# Reviewing minibinder substitutions against a Micrococcales effector-binding protein

The target is an effector-binding domain-containing protein from Micrococcales; the sequence shown may be a single domain of it.

Target sequence: MVTEGAPEIVELERTTIAAIRETVPMAEITAFFDRAFGTLMRVLQSQGLAPAGPPVGVYWSMPTDRVDVSVGFPTAREAVPAGGVAPEHLPGGRALQLTHVGSYDSMTRSYDRMVRWAGERSLELGPMMWETYLTEPSPEGDASAARTLITWPLRDDA

The site combines a largely hydrophobic helical face (F33, F37, M41), a loop rich in small residues (G48 to P55), and a stretch from Y133 to E136. Charged side chains include R77, E136 and R147.

The binder has 90 residues, forming three helices and a C-terminal tail.

Starting sequence: MSKKERERERVKRDIKEFKELLKGFIKSFKKKPRVYKKLKELLDYILKKEKEGEEFTEKDVDEILSDLMNIMEDFVKPLFNDKGIRPRLR

The two are predicted to dock like this:
């Protein structure tokens, strides 16, 4: 679609998240996110630690039939490890960002755009990336208007 | 520094942190009227109390945190449906 935004190179600050990390079969990612968010909310509340922004899903390596994935929230301070929740850090430095507008089913379209865009510019994408869930899907509203910010660090040697 | 002074410092730190988190969080959302409204109301409550010269207590910190957690729970719930998170690659 001509109206979709282009990827942008941004400079990130290193950030801290409170997260649960597991390696799960690809087909089980939705179920993992569901149970992990429940546990995250309980643990953060018990520690008096507020989420500092929208939730994130972190893919630590290129997926195979199993996915090394974290579900988390940014936090102003490191969570104390408990119940599978631990502090994790999202890297600073250069990254490619793109906002995906639409359902999660169409996310592959945005990933393909980012790979092509980087290749055209001789930029090398790193093995990890994350999604920031900026809007909630709404059954009553424009569910197709959901927005997910994709952040994909660039390799330094490129 | 006395025990009472340390408590007041922790409360001041936590309120400052909540304001910054709320301002940042509100900036992150463009068209989320339910969550945005709740976050804005919470920030406005904090700012009004400061403007009126009232001191925050540990109970205020606990209540603000509880409100933030409730708002976040409402935000996360829709991610659980069958149209939720999908793997990024084939």
């Amino acid at each position: 679609m001509v109206t979709e935004g282009a990827p942008e190179i941004v400079e990130l600050e290193r950030t801290t998240i409170a997260a649960i990390r597991e390696t799960v079969p690809m087909a089980e990612i939705t179920a993992f996110f569901d149970r992990a968010f429940g546990t995250l909310m309980r643990v953060l509340q018990s520690q008096g630690l507020a989420p500092a922004g929208p939730p994130v899903g972190v893919y630590w390596s290129m997926p195979t039939d199993r996915v090394d994935v974290s579900v988390g929230f940014p936090t102003a301070r490191e969570a104390v490890p408990a119940g599978g929740v631990a502090p994790e850090h999202l890297p600073g430095g250069r990254a490619l960002q793109l906002t995906h507008v639409g359902s999660y089913d169409s996310m592959t379209r945005s990933y393909d755009r980012m790979v092509r865009w980087a290749g055209e510019r001789s930029l090398e994408l790193g093995p990890m990336m994350w999604e920031t869930y900026l809007t909630e899907p709404s059954p009553e509203g424009d569910a197709s208007a959901a927005r997910t910010l994709i952040t994909w660090p660039l390799r330094d040697d490129a | 520094m006395s025990k009472k002074e340390r408590e007041r410092e922790r409360v001041k730190r936590d309120i400052k942190e909540f304001k910054e988190l709320l301002k940042g969080f509100i900036k992150s959302f463009k068209k989320k009227p339910r969550v945005y409204k709740k976050l804005k109301e919470l920030l406005d409550y904090i700012l009004k109390k400061e403007k009126e010269g009232e001191e925050f207590t540990e109970k205020d910190v606990d209540e603000i945190l509880s409100d933030l957690m409730n708002i976040m729970e409402d935000f996360v719930k829709p991610l659980f449906n069958d149209k939720g998170i999908r793997p990024r690659l084939r």

All structures and binding effects here are computed, and none has been checked by experiment. Each candidate is made from the running best and compared with it.

## 1. L89K

In the binder's tail, L89 rests against target M62 and P63. With lysine, predicted affinity is about unchanged, and the start remains the running best. K89 cannot be placed reliably, but the tie suggests that the leucine is dispensable.

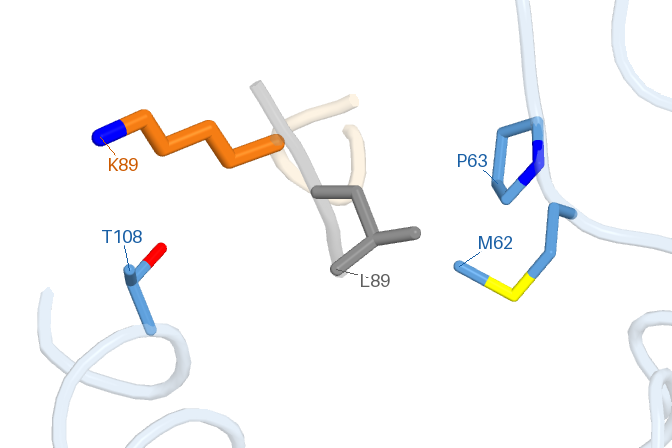
L89K near target M62, P63 and T108, with the old side chain gray, the new one orange and target residues blue. These views use one predicted model apiece and draw its polar contacts as dashes; a bond that most other predictions lack is treated as absent in the text.

## 2. R34K

R34, on binder helix 2, forms a salt bridge with target E136. The lysine candidate scores level with the running best and is not retained. K34 has no persistent target partner and some packing elsewhere disappears, so the bridge probably contributes little.

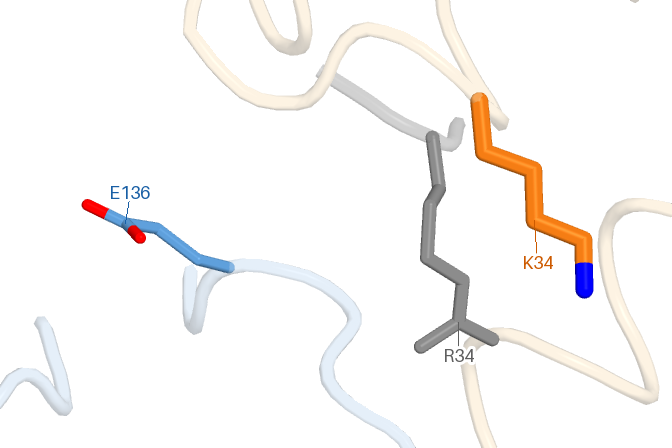
R34K beside target E136.

## 3. D14N and E17P

On binder helix 1, D14 has no stable target contact, while E17 touches target A76 and pairs with R77. Together the substitutions are predicted to weaken binding and are dropped. The new contacts are uncertain. Proline removes a charge and tends to disrupt helices, a plausible cause, though D14N may contribute.

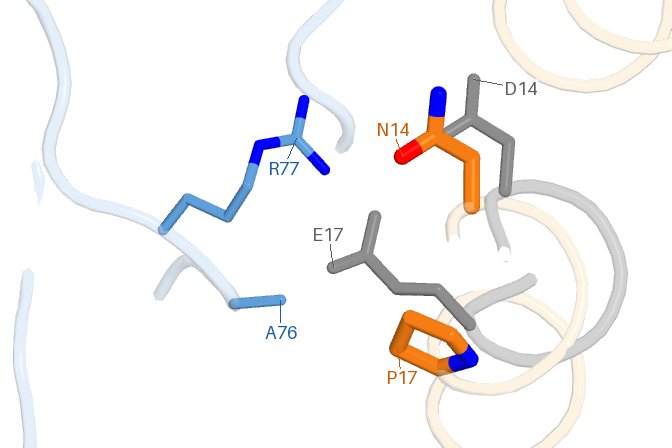
E17P and D14N laid onto the earlier design's pose, near target A76 and R77.

## 4. E17W

Binder E17, the partner of target A76 and R77, now changes alone. Predicted affinity decreases, so glutamate stays. Tryptophan's placement is unresolved, but both replacements tried here remove the negative charge, suggesting that the salt bridge matters.

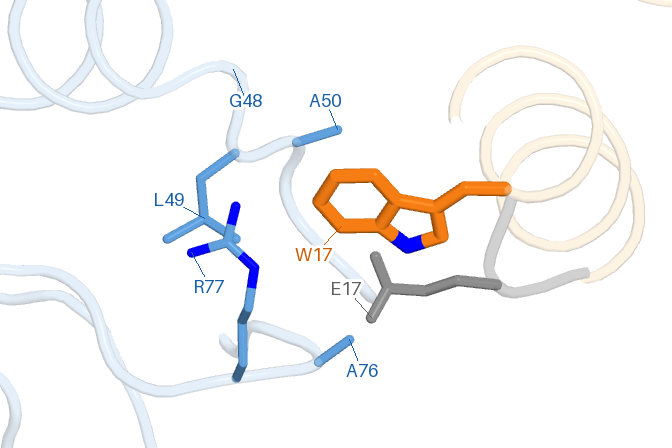
E17W with target G48 to A50, A76 and R77.

## 5. P78R

P78, in binder helix 3, lies against target P137. Arginine is predicted to improve binding, and this candidate becomes the running best. R78 contacts target E136, while binder L68 gains target A50 and P51, and binder F75 gains Y133. A positive side chain may suit the acidic neighbor, although no salt bridge appears; removing proline may also let the helix sit better.

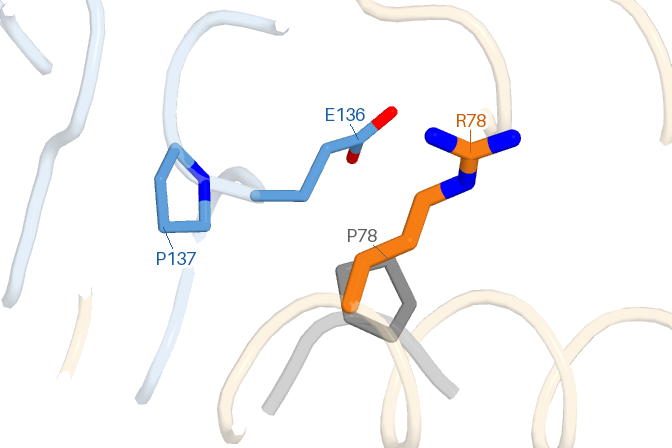
P78R beside target E136 and P137.

## 6. F29D and M69R

Binder loop residue F29 contacts target P54 and L134, and M69 on helix 3 meets target M41, Q45 and P51. The candidate scores far below the running best and is set aside. Neither new side chain has a dependable modeled position. Burying charges against mostly nonpolar surfaces is the likely cost, but the two effects cannot be separated.

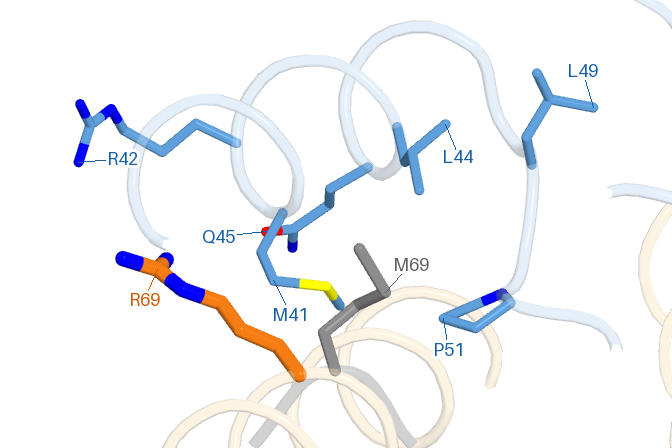
M69R among target M41, L44, Q45 and P51.

## 7. V76N and R90Q

V76 on binder helix 3 sits against target F37 and P55, while the terminal R90 grazes target T108. The pair is expected to hurt binding and is not kept. N76 retains only F37, Q90 has no lasting contact, and binder M72 loses target P51 and F73. A polar amide probably suits this hydrophobic patch poorly, though R90Q could share the blame.

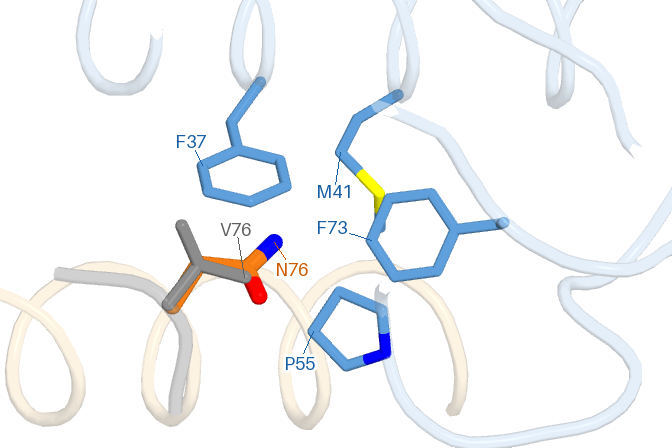
V76N facing target F37, M41, P55 and F73.

## 8. L68I and F80L

On binder helix 3, L68 touches target A50 and P51, and F80 touches target T30, F33 and F37. Predicted affinity increases, and both substitutions enter the running best. I68 keeps A50, L80 meets F33 and D34, and binder R86 loses contacts, including a salt bridge to target E131. Both positions stay hydrophobic, but the contacts do not explain the gain.

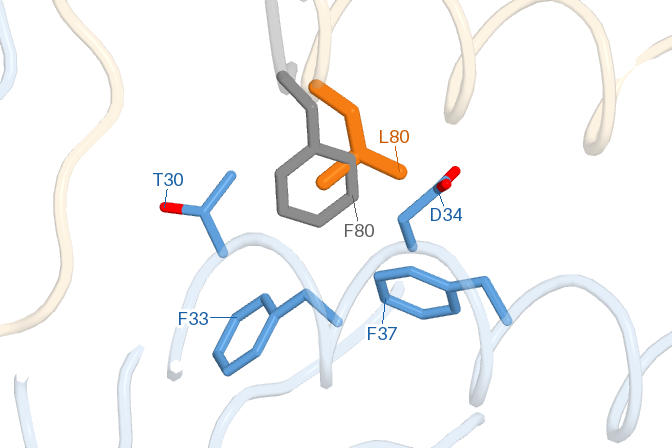
F80L against target T30, F33, D34 and F37.

## 9. L65V

L65 on binder helix 3 spans target Q45, G48 and A50. Valine is predicted to impair binding, so leucine stays. V65 reaches only G48, although binder M69 gains target L44. The shorter side chain probably cannot cover this surface, and valine is also less favorable in a helix.

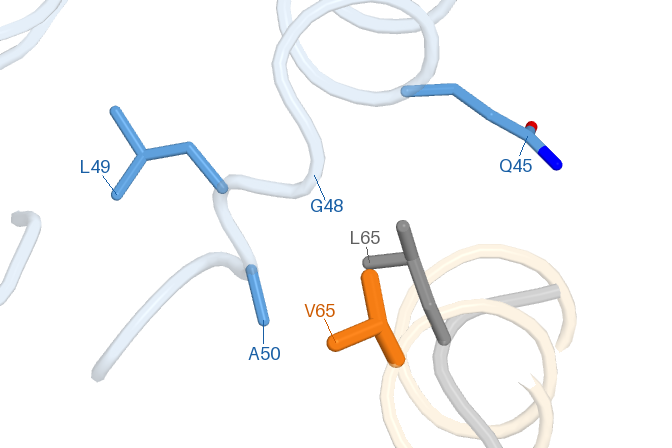
L65V beside target Q45 and G48 to A50.

## 10. F25Y and L65V

F25 on binder helix 1 lies along target P51 to P54, and binder L65 covers Q45, G48 and A50. Predicted affinity decreases sharply, and neither substitution is kept. Y25 loses P51, V65 retains only G48, and binder S28 and F29 lose target P54. The drop exceeds that for L65V alone, suggesting that tyrosine's hydroxyl is poorly accommodated against this loop.

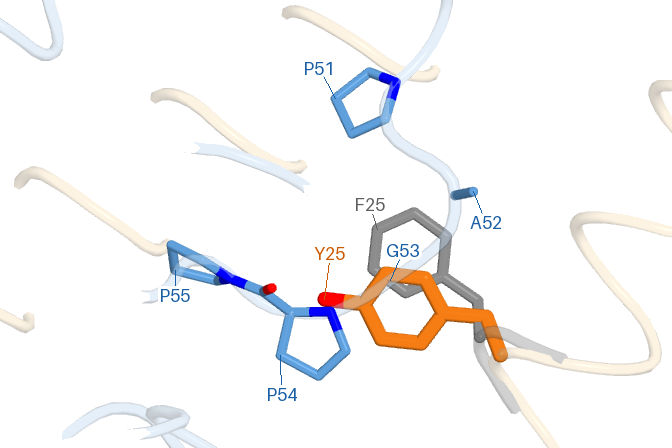
F25Y along target P51 to P55.

## 11. F75E

F75 on binder helix 3 contacts target P55, L134, T135 and E136. Glutamate scores below the running best and is discarded. E75 holds only T135, and binder F29 and R78 lose target L134 and E136, respectively. The substitution likely sacrifices broad aromatic packing while bringing a negative charge toward an acidic residue.

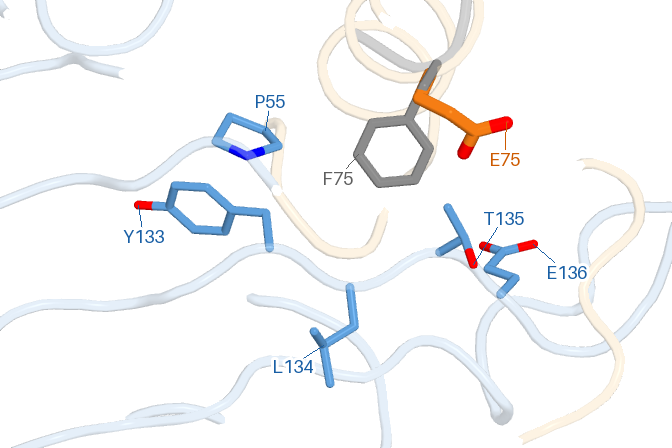
F75E with target P55 and Y133 to E136.

## 12. F18I and S66H

Binder F18 on helix 1 lightly brushes target A50, as S66 on helix 3 does target Q45. The combination is predicted to weaken binding, leaving the running best unchanged. H66 hydrogen-bonds to Q45, but I18 has no consistent partner, binder L65 loses Q45 and A50, and binder E17 loses A76. The lost packing may outweigh the new bond; either substitution could be responsible.

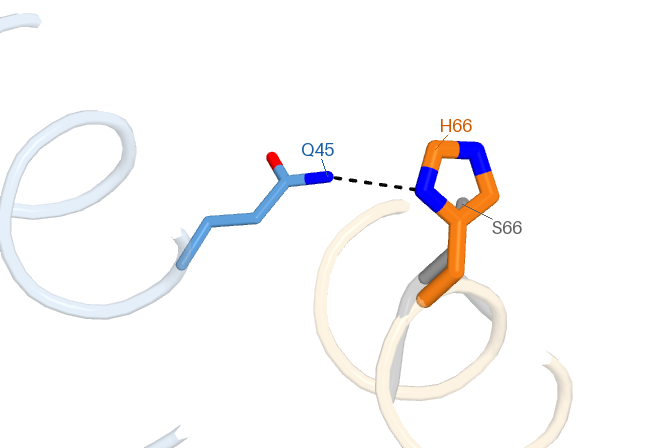
S66H next to target Q45.

## 13. P33D

P33, in the loop before binder helix 2, touches target T135. Aspartate is predicted to strengthen binding greatly and joins the running best. D33 forms a salt bridge with target R147, and binder L21 and K83 gain target P51 and Y104, respectively. The bridge probably drives the gain, despite like charges approaching each other: binder D33 with target E136, and binder K30 with R147.

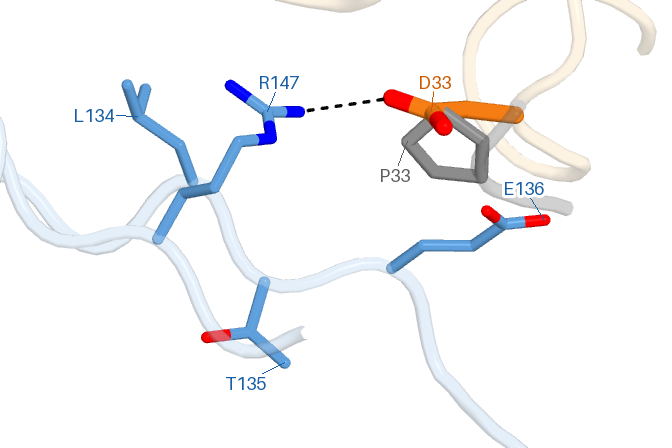
P33D near target L134 to E136 and R147.

## 14. L21V and F25L

On binder helix 1, L21 covers target A50 to A52 and F25 covers target P51 to P54. This candidate scores above the running best and replaces it. V21 touches only A52, and L25 touches A52 and G53; binder V76 gains target P55 while M72 loses target F73. Smaller hydrophobic side chains may fit more comfortably against the loop, though neither substitution can be credited alone.

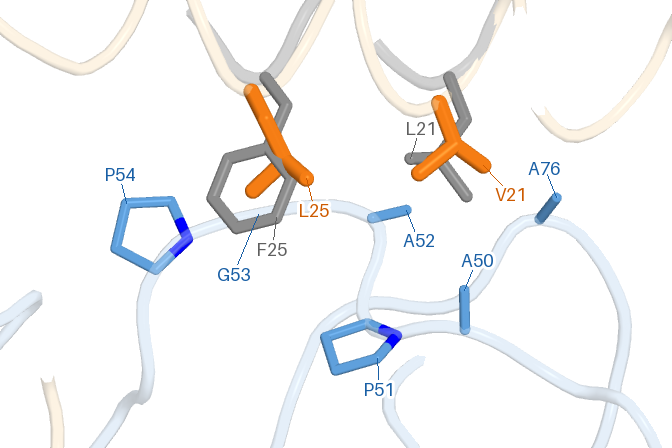
L21V and F25L with target A50 to P54 and A76.

## 15. F18V and K83I

Binder F18 rests on target A50, and K83 in the tail just reaches target Y104. These substitutions are expected to hurt binding and are left out. V18 loses its contact, I83 only skims target T30, Y104 and Y133, and binder L65 loses Q45 and A50. That loss accompanies both F18 replacements, hinting that the ring supports L65, although neither is tested alone.

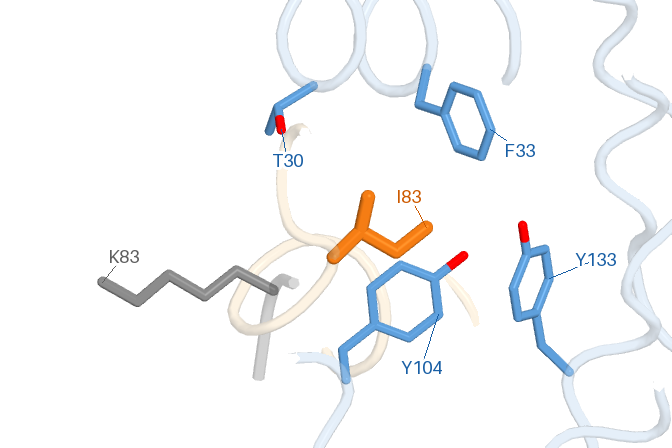
K83I among target T30, F33, Y104 and Y133.

## 16. V21Y and L65V

Binder V21 contacts target A52, while binder L65 spans Q45, G48 and A50. The pair is predicted to impair binding severely and is rejected. Y21 contacts P51 and A52 and hydrogen-bonds to the target backbone at P51, but V65 keeps only G48 and binder E17 loses its bridge to R77. Tyrosine's bulk may displace helix 1, adding to the L65V penalty seen in an earlier background.

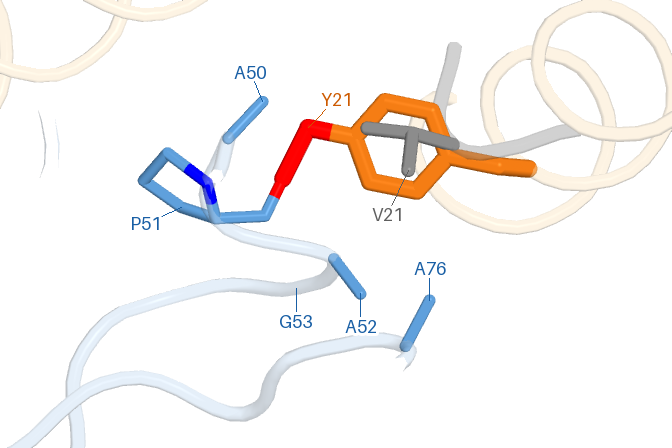
V21Y beside target A50 to G53 and A76.

## The resulting design

The overall best is candidate 14, carrying L21V, F25L, P33D, L68I, P78R and F80L. Its predicted affinity is far above the start's, and its interface is modeled with confidence.

Final sequence: MSKKERERERVKRDIKEFKEVLKGLIKSFKKKDRVYKKLKELLDYILKKEKEGEEFTEKDVDEILSDIMNIMEDFVKRLLNDKGIRPRLR

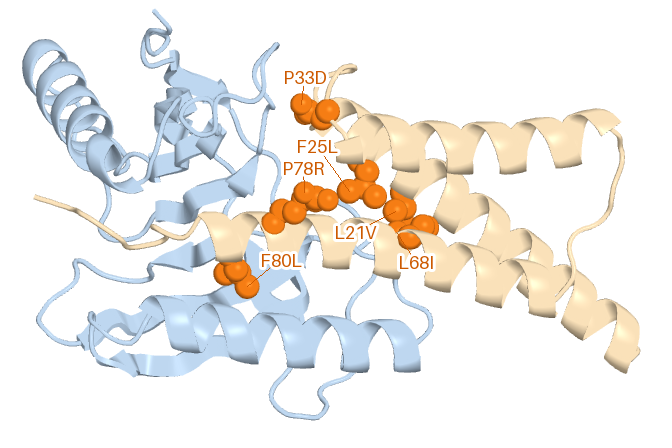
The final complex, with the target pale blue, the binder pale orange and side chains that differ from the start as orange spheres.

## What the target wants

The predictions favor a hydrophobic face on binder helix 3: leucine's reach at 65, an aromatic ring at 75, and probably nonpolar residues at 69 and 76. I68 and L80 are favored as a pair. On helix 1, compact V21 and L25 together suit the target's A52 and G53, and F18 appears worth keeping.

Around that face, the predictions favor binder E17 near target R77, arginine at 78, and especially aspartate at 33. The contacts of R78 with target E136 and D33 with target R147 do not appear in the final interface, so those explanations remain tentative.

The substitutions to avoid are those that put charged or polar groups on the hydrophobic face, tyrosine at binder position 21 or 25, or valine at 65. A new hydrogen bond is not expected to compensate when established packing or a salt bridge is lost with it.